Mutations in a minibinder against an OsmC family peroxiredoxin from Bacillaceae

Target sequence: MLIASAAACYTSVLVSMIESRDLPVVDVAVDSEGLTSDDEFKIIHHPRIVLSEKATEKQIQSANRICAAADRGCTVANLLKKADVKIEVQGEIFTK

Starting binder: HHSHKFSITIHLSEEKLKAMFEMIREIRREAGGKSSREVNELIQAAMASILLEMAEEQAEAAQ

The two are predicted to dock like this:
């Protein structure tokens, strides 16, 4: 439940940013991992964004920047950080 | 020390992305008078609900 909520929130912000910047994205996959140990909980989001072959270098760079930016816009992530959950983003950008 | 790893994937095909973009645009078109913050919250809530349902379905299918 918690990992699904975090993944859905992150992905919703990511897609919103893709739309607002009109990036030529043809596929998105977000793999989200939760790692628990005795005293720690960590979440890693692995967004994989596939751009059209027509994407410019600026659009590729924009896609890279929004991977991290989406975490900052996620309400669930902000609540988790207040509870000392560590959140990382390890994004990859591909072209068709 | 012992650790546990849990994972989930949300996958959006081109067709699903187009549907989500159209939903975002419709919300913006109908949001006359609302602030940018209010509009963004509406977009995030609508999309997160759909994406959460997808994530839960994927978790059930992976059993």
């Amino acid at each position: 439940m918690l990992i699904a909520s975090a993944a859905a929130c992150y992905t919703s912000v990511l897609v919103s940013m893709i739309e607002s910047r009109d990036l030529p994205v043809v596929d998105v996959a977000v793999d989200s991992e939760g790692l628990t140990s005795d005293d720690e909980f960590k979440i890693i989001h692995h967004p994989r964004i596939v751009l059209s072959e027509k994407a410019t270098e600026k659009q590729i760079q924009s896609a890279n920047r929004i991977c991290a930016a989406a975490d900052r816009g996620c309400t669930v992530a902000n609540l988790l950080k207040k509870a000392d959950v560590k959140i990382e983003v390890q994004g990859e950008i591909f072209t068709k | 020390h012992h650790s546990h790893k849990f994972s989930i994937t949300i996958h959006l095909s081109e067709e699903k992305l187009k549907a989500m973009f159209e939903m975002i645009r419709e919300i913006r078109r109908e949001a006359g008078g609302k602030s940018s913050r209010e509009v963004n919250e509406l977009i995030q809530a609508a999309m997160a609900s759909i994406l959460l349902e997808m994530a839960e379905e994927q978790a059930e299918a992976a059993q």

All structures and outcomes below were computational predictions, not experimental measurements.

Variant 1. Mutating the binder's isoleucine 8 to methionine, glutamate 14 to proline and arginine 28 to isoleucine impaired predicted binding. Met8, on the binder's strand, added contact with target Ala7. In the first helix, however, Pro14 lacked the amide hydrogen for a backbone bond to target Val26, and Ile28 lost the salt bridge to target Glu19. The starting design remained the incumbent.

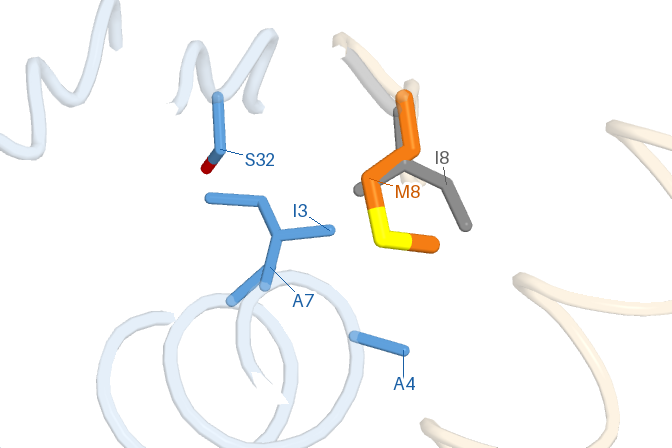
Isoleucine 8 to methionine beside target Ile3, Ala4 and Ala7, with the old side chain gray, the new one orange and target residues blue. Dashes in these pictures mark polar contacts in a single prediction; the discussion ignores those that don't recur across predictions.

Variant 2. Leucine 17 to methionine with arginine 25 to tyrosine was classified as affinity-reducing in the prediction. Met17 exchanged target Val26 and Asp27 for Ile18 and Val25. Tyr25 made no stable contact, removing a salt bridge to target Glu19. Both rejected variants had thus taken a positive charge from this glutamate, a possible shared cause.

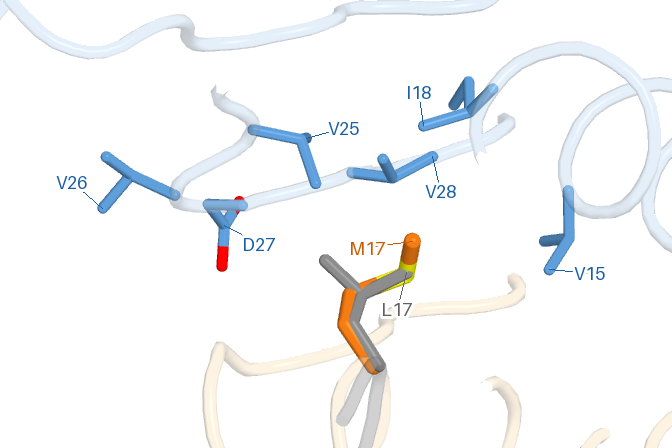
Leucine 17 to methionine among target Val15, Ile18 and Val25 to Val28.

Variant 3. Lysine 5 to glutamate with leucine 52 to methionine left the modelled binder no more or less sticky. Glu5 replaced a salt bridge to target Glu33 with a like-charge pairing, while Met52, in the second helix, extended from target Ala4 to Ser5. Either the bridge mattered little or new packing offset its loss. Neither mutation was kept.

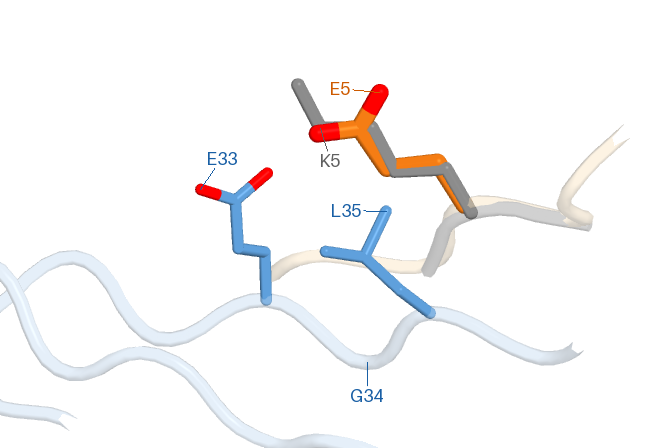
Lysine 5 to glutamate near target Glu33 and Leu35.

Variant 4. With lysine 5 to arginine, threonine 9 to arginine and methionine 47 to leucine, the binder was predicted to bind more avidly. Arg5 kept the bridge to target Glu33 and reached Leu35, and Arg9 turned a hydrogen bond to target Asp31 into a salt bridge. Leu47 still lay against target Ser12 and Val15. Positive charges plausibly suited the acidic target strand, although no mutation was tested alone. This variant became the incumbent.

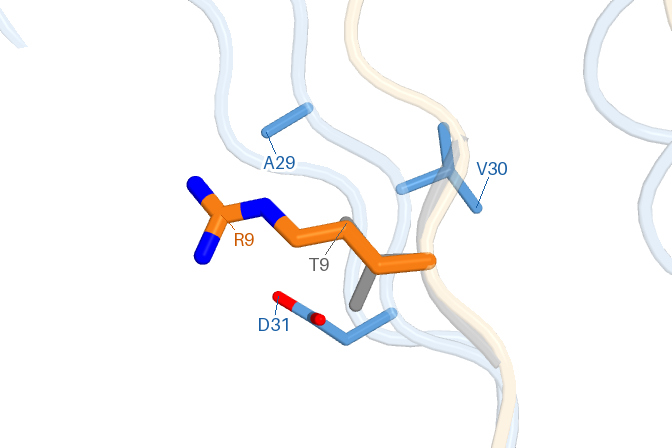
Threonine 9 to arginine beside target Ala29, Val30 and Asp31.

Variant 5. Leucine 12 to valine with leucine 17 to valine did not move predicted binding. Val12 kept its backbone bond to target Val28 but lost side-chain packing there, and Val17 only grazed target Asp27 and Val28. New contacts from binder Phe21 and Gln44 may have compensated. The incumbent stood.

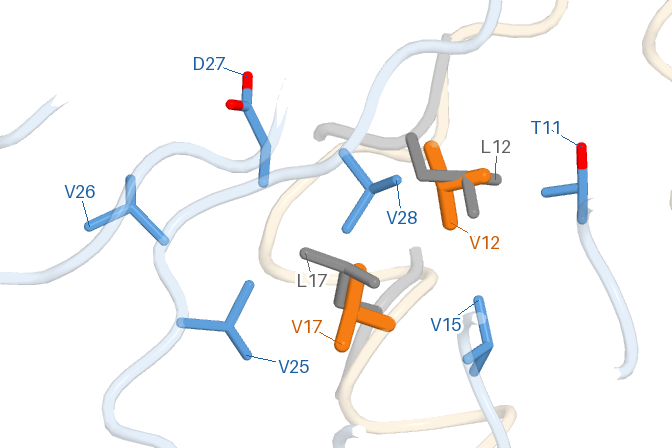
Leucines 12 and 17 to valine near target Val25 to Val28.

Variant 6. Histidine 11 to arginine, isoleucine 24 to glutamine and glutamine 44 to tryptophan were together classified as strongly affinity-reducing in the model. Arg11 gained a salt bridge to target Asp27, and Gln24 gave up target Val15 while hydrogen bonding to Glu19. Trp44 traded a bond to the target Gly73 backbone for one to Ser16. Binder Glu14 also lost its hold on target Val26, and binder Arg9 approached the like-charged target Arg48. The new polar contacts apparently could not offset these changes, and the variant was dropped.

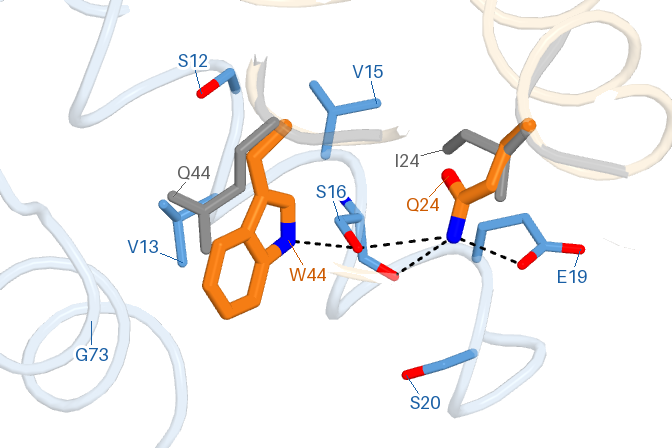
Glutamine 44 to tryptophan and isoleucine 24 to glutamine, with target Val13, Val15, Ser16, Glu19 and Gly73.

Variant 7. Histidine 4 to leucine with isoleucine 8 to tyrosine rendered the binder less sticky in the prediction. Tyr8 added target Ala7 to its contacts, but Leu4 lost the backbone bond to target Thr36, and binder Arg5 and Ser7 let go of target Glu33. This suggested that the paired strands had loosened at one end. The incumbent was retained.

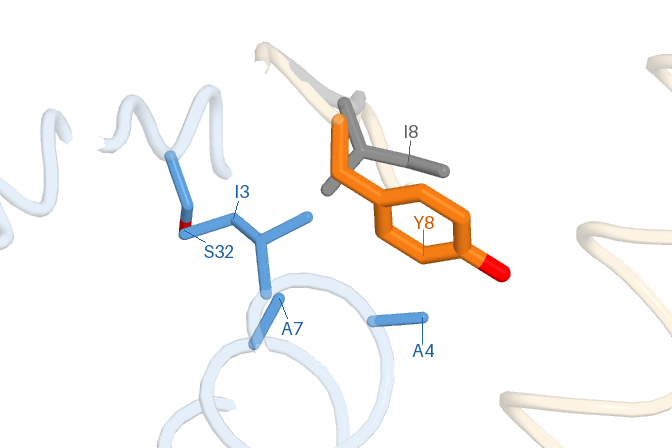
Isoleucine 8 to tyrosine beside target Ile3, Ala4, Ala7 and Ser32.

Variant 8. With glutamate 14 to threonine, phenylalanine 21 to leucine and glutamate 56 to alanine, the binder was expected to bind less avidly. Thr14 still hydrogen bonded to target Val26, but lost the packing and the backbone-to-backbone link. Leu21 retained target Glu19 without reaching Val15 or Ile18, probably leaving the target helix less well covered. Position 56 had hardly engaged the target. None was carried forward.

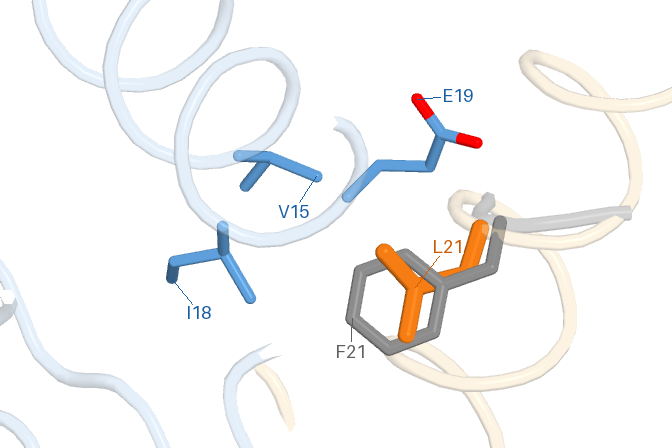
Phenylalanine 21 to leucine facing target Val15, Ile18 and Glu19.

Variant 9. Isoleucine 8 to tryptophan with phenylalanine 21 to leucine impaired predicted binding. Trp8 additionally reached target Met1, while Leu21 again lost target Val15 and Ile18. Short reach at 21 or excess bulk at 8 could have been responsible, and the incumbent was unchanged.

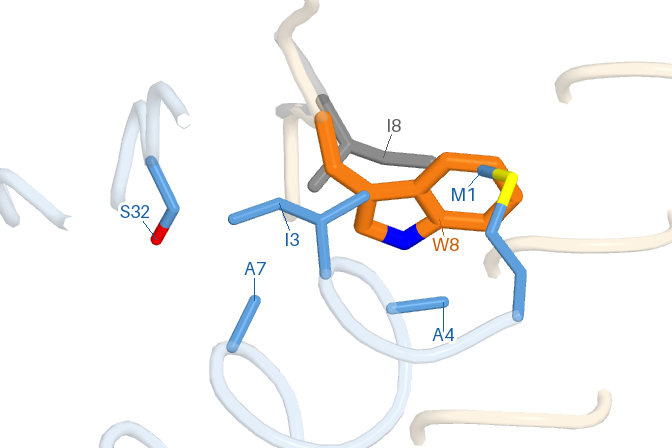
Isoleucine 8 to tryptophan near target Met1, Ile3 and Ala4.

Variant 10. Phenylalanine 6 to glutamate, isoleucine 8 to valine and glutamate 56 to leucine were classified as affinity-neutral in the model. Glu6 preserved the backbone bond to target Gly34, which required no particular side chain. Val8 kept isoleucine's contacts with target Ile3, Ala4 and Ser32, suggesting that a compact, branched residue sufficed. Leu56 made no lasting contact. The variant was not adopted.

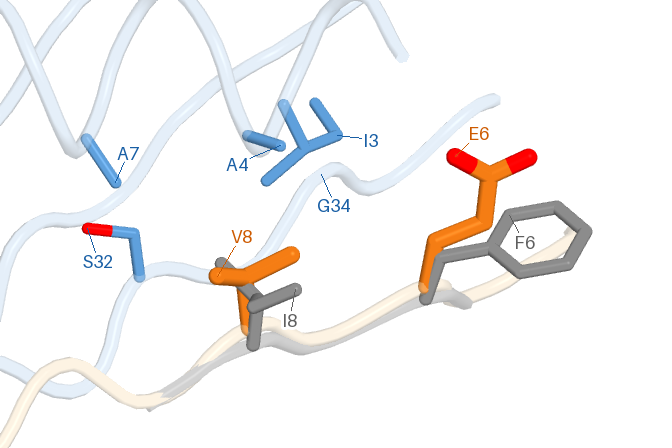
Isoleucine 8 to valine and phenylalanine 6 to glutamate, with target Ile3, Ala4, Ser32 and Gly34.

Variant 11. Isoleucine 10 to tryptophan, leucine 51 to valine and glutamate 56 to aspartate rendered the modelled binder far less sticky. Trp10 kept its contacts, added packing with target Val30 and hydrogen bonded to target Thr11. Val51 lost target Ser12, and Asp56 stayed clear of the target. The contacts did not explain so large a decline, though an indole may have fitted poorly against target Ala7 and Ala8. The incumbent held.

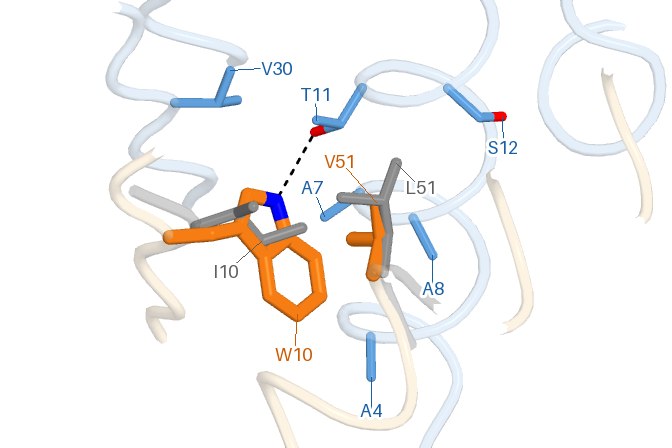
Isoleucine 10 to tryptophan and leucine 51 to valine, with target Ala7, Ala8, Thr11, Ser12 and Val30.

Variant 12. With alanine 48 to serine and leucine 52 to phenylalanine, the binder was predicted to bind more avidly. Where alanine had made only glancing contact, the Ser48 hydroxyl could hydrogen bond to target Ser12. Phe52 covered target Ser5 as well as Ala4, and binder Gln44 gained a bond to the target Thr75 backbone. The pair appeared to seat the second helix more closely, though their contributions were not separated. This variant became the incumbent.

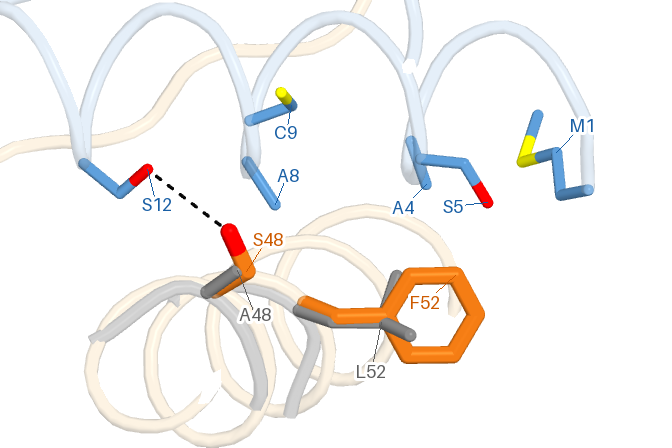
Leucine 52 to phenylalanine and alanine 48 to serine, with target Ala4, Ser5, Ala8 and Ser12.

Variant 13. Phenylalanine 21 to arginine with glutamate 56 to leucine did not shift predicted binding. Arg21 lost target Val15 but kept Ile18, formed salt bridges to target Glu19 and Asp22, and bonded to the target Leu23 backbone. Binder Arg28 lost its own Glu19 bridge, and Leu56 remained peripheral. Unlike leucine, arginine seemed to replace lost packing with polar contacts. The incumbent stood.

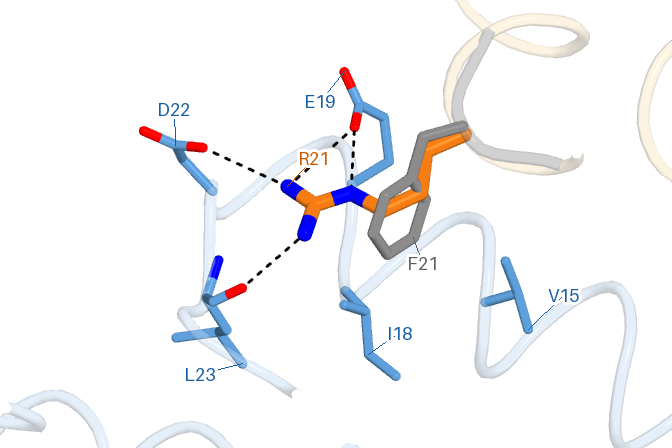
Phenylalanine 21 to arginine near target Ile18, Glu19, Asp22 and Leu23.

Variant 14. Serine 3 to aspartate, leucine 17 to phenylalanine and glutamine 44 to lysine were classified as affinity-reducing in the prediction. Asp3 largely withdrew from target Ser37. Phe17 lost target Asp27 and Val28, and binder Glu14 detached from target Val26. Lys44 kept the bond to target Gly73 but lost Cys9 and Thr75, perhaps because an amine, unlike an amide, could only donate hydrogen bonds. The variant was discarded.

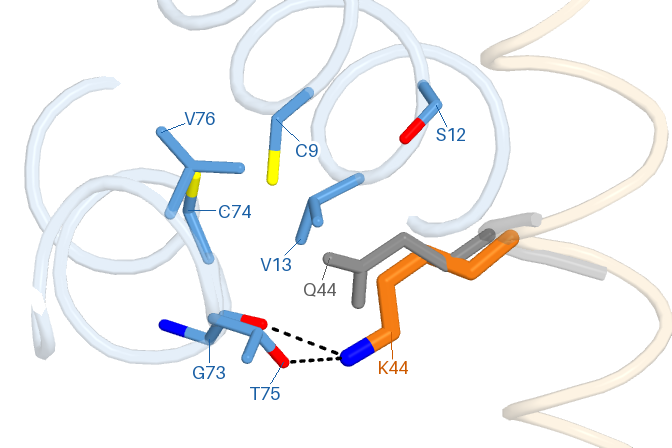
Glutamine 44 to lysine beside target Cys9, Val13, Gly73 and Thr75.

Variant 15. Isoleucine 8 to tryptophan, arginine 25 to histidine and leucine 47 to tyrosine made the binder far less sticky in the model. Trp8 added target Met1 and Ala4, and His25 reduced the salt bridge with target Glu19 to a hydrogen bond. Tyr47 still met target Ser12 and Val15, but binder Ile24, Gln44 and Phe52 each lost a contact. The two large rings may have disturbed the fit of the helices. The incumbent was retained.

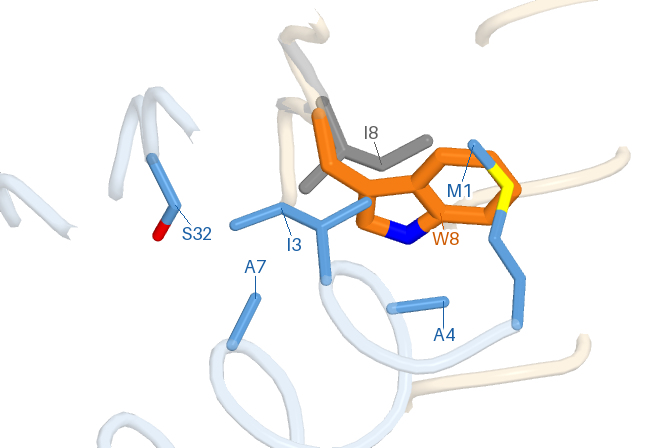
Isoleucine 8 to tryptophan among target Met1, Ile3, Ala4 and Ala7.

Variant 16. With phenylalanine 6 to arginine and leucine 51 to methionine, the binder was expected to bind much as before. Arg6 kept the backbone bond to target Gly34, and Met51 added target Val15 to leucine's contacts with Ala8, Thr11 and Ser12. Binder Gln44 exchanged its bonds to the target Gly73 and Thr75 backbone for one to Ser16. Neither mutation was kept.

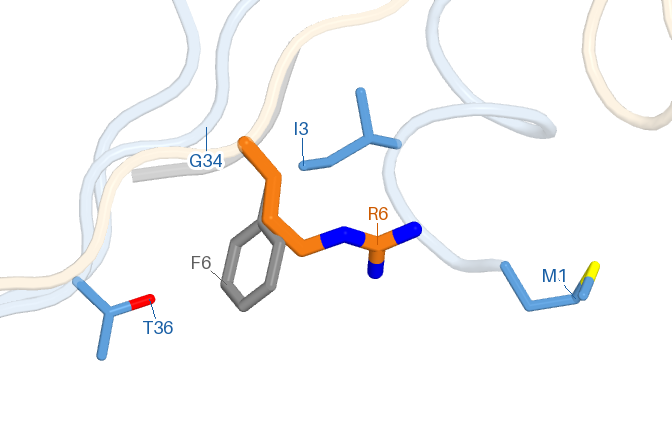
Phenylalanine 6 to arginine near target Gly34 and Thr36.

The best design overall was variant 12, which carried Arg5, Arg9, Leu47, Ser48 and Phe52. It was predicted to bind better than the starting design, with a confidently modelled interface.

Final binder: HHSHRFSIRIHLSEEKLKAMFEMIREIRREAGGKSSREVNELIQAALSSILFEMAEEQAEAAQ

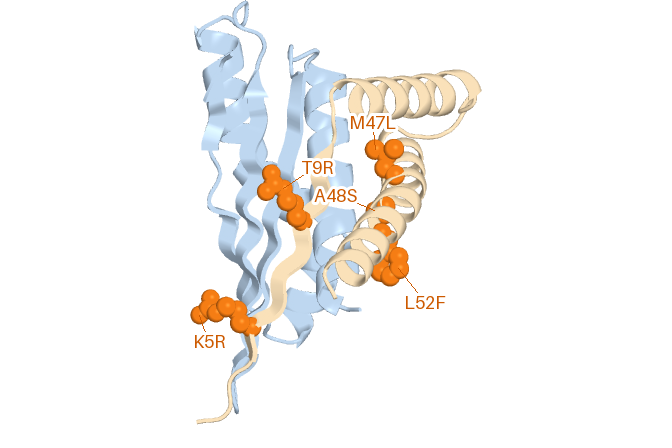
The final complex, with the target pale blue, the binder pale orange and side chains differing from the start as orange spheres.

The predictions favored a binder strand whose backbone, at positions 4, 6, 8, 10 and 12, paired with the target strand from Thr36 to Val28, followed by a backbone bond from position 14 to target Val26. They favored arginines at 5 and 9 opposite target Glu33 and Asp31, and compact aliphatic residues at 8 and 10 against the target's alanine-rich helix. Positions 6 and 56 tolerated varied side chains.

In the binder's first helix, the predictions favored leucine or valine at 17, a far-reaching phenylalanine or arginine at 21, and positive charges around target Glu19, notably Arg25. In the second, they favored Gln44 near target Gly73 and Thr75, Leu47 against target Val15, Ser48 facing target Ser12, leucine or methionine at 51, and Phe52 over target Ala4 and Ser5.

They disfavored variants that enlarged positions 8, 10 or 47, shortened 21 or 51, replaced Arg25 or Gln44, or broke the backbone bonds at 4 and 14. Because every variant combined mutations, these preferences for individual positions remained inferences.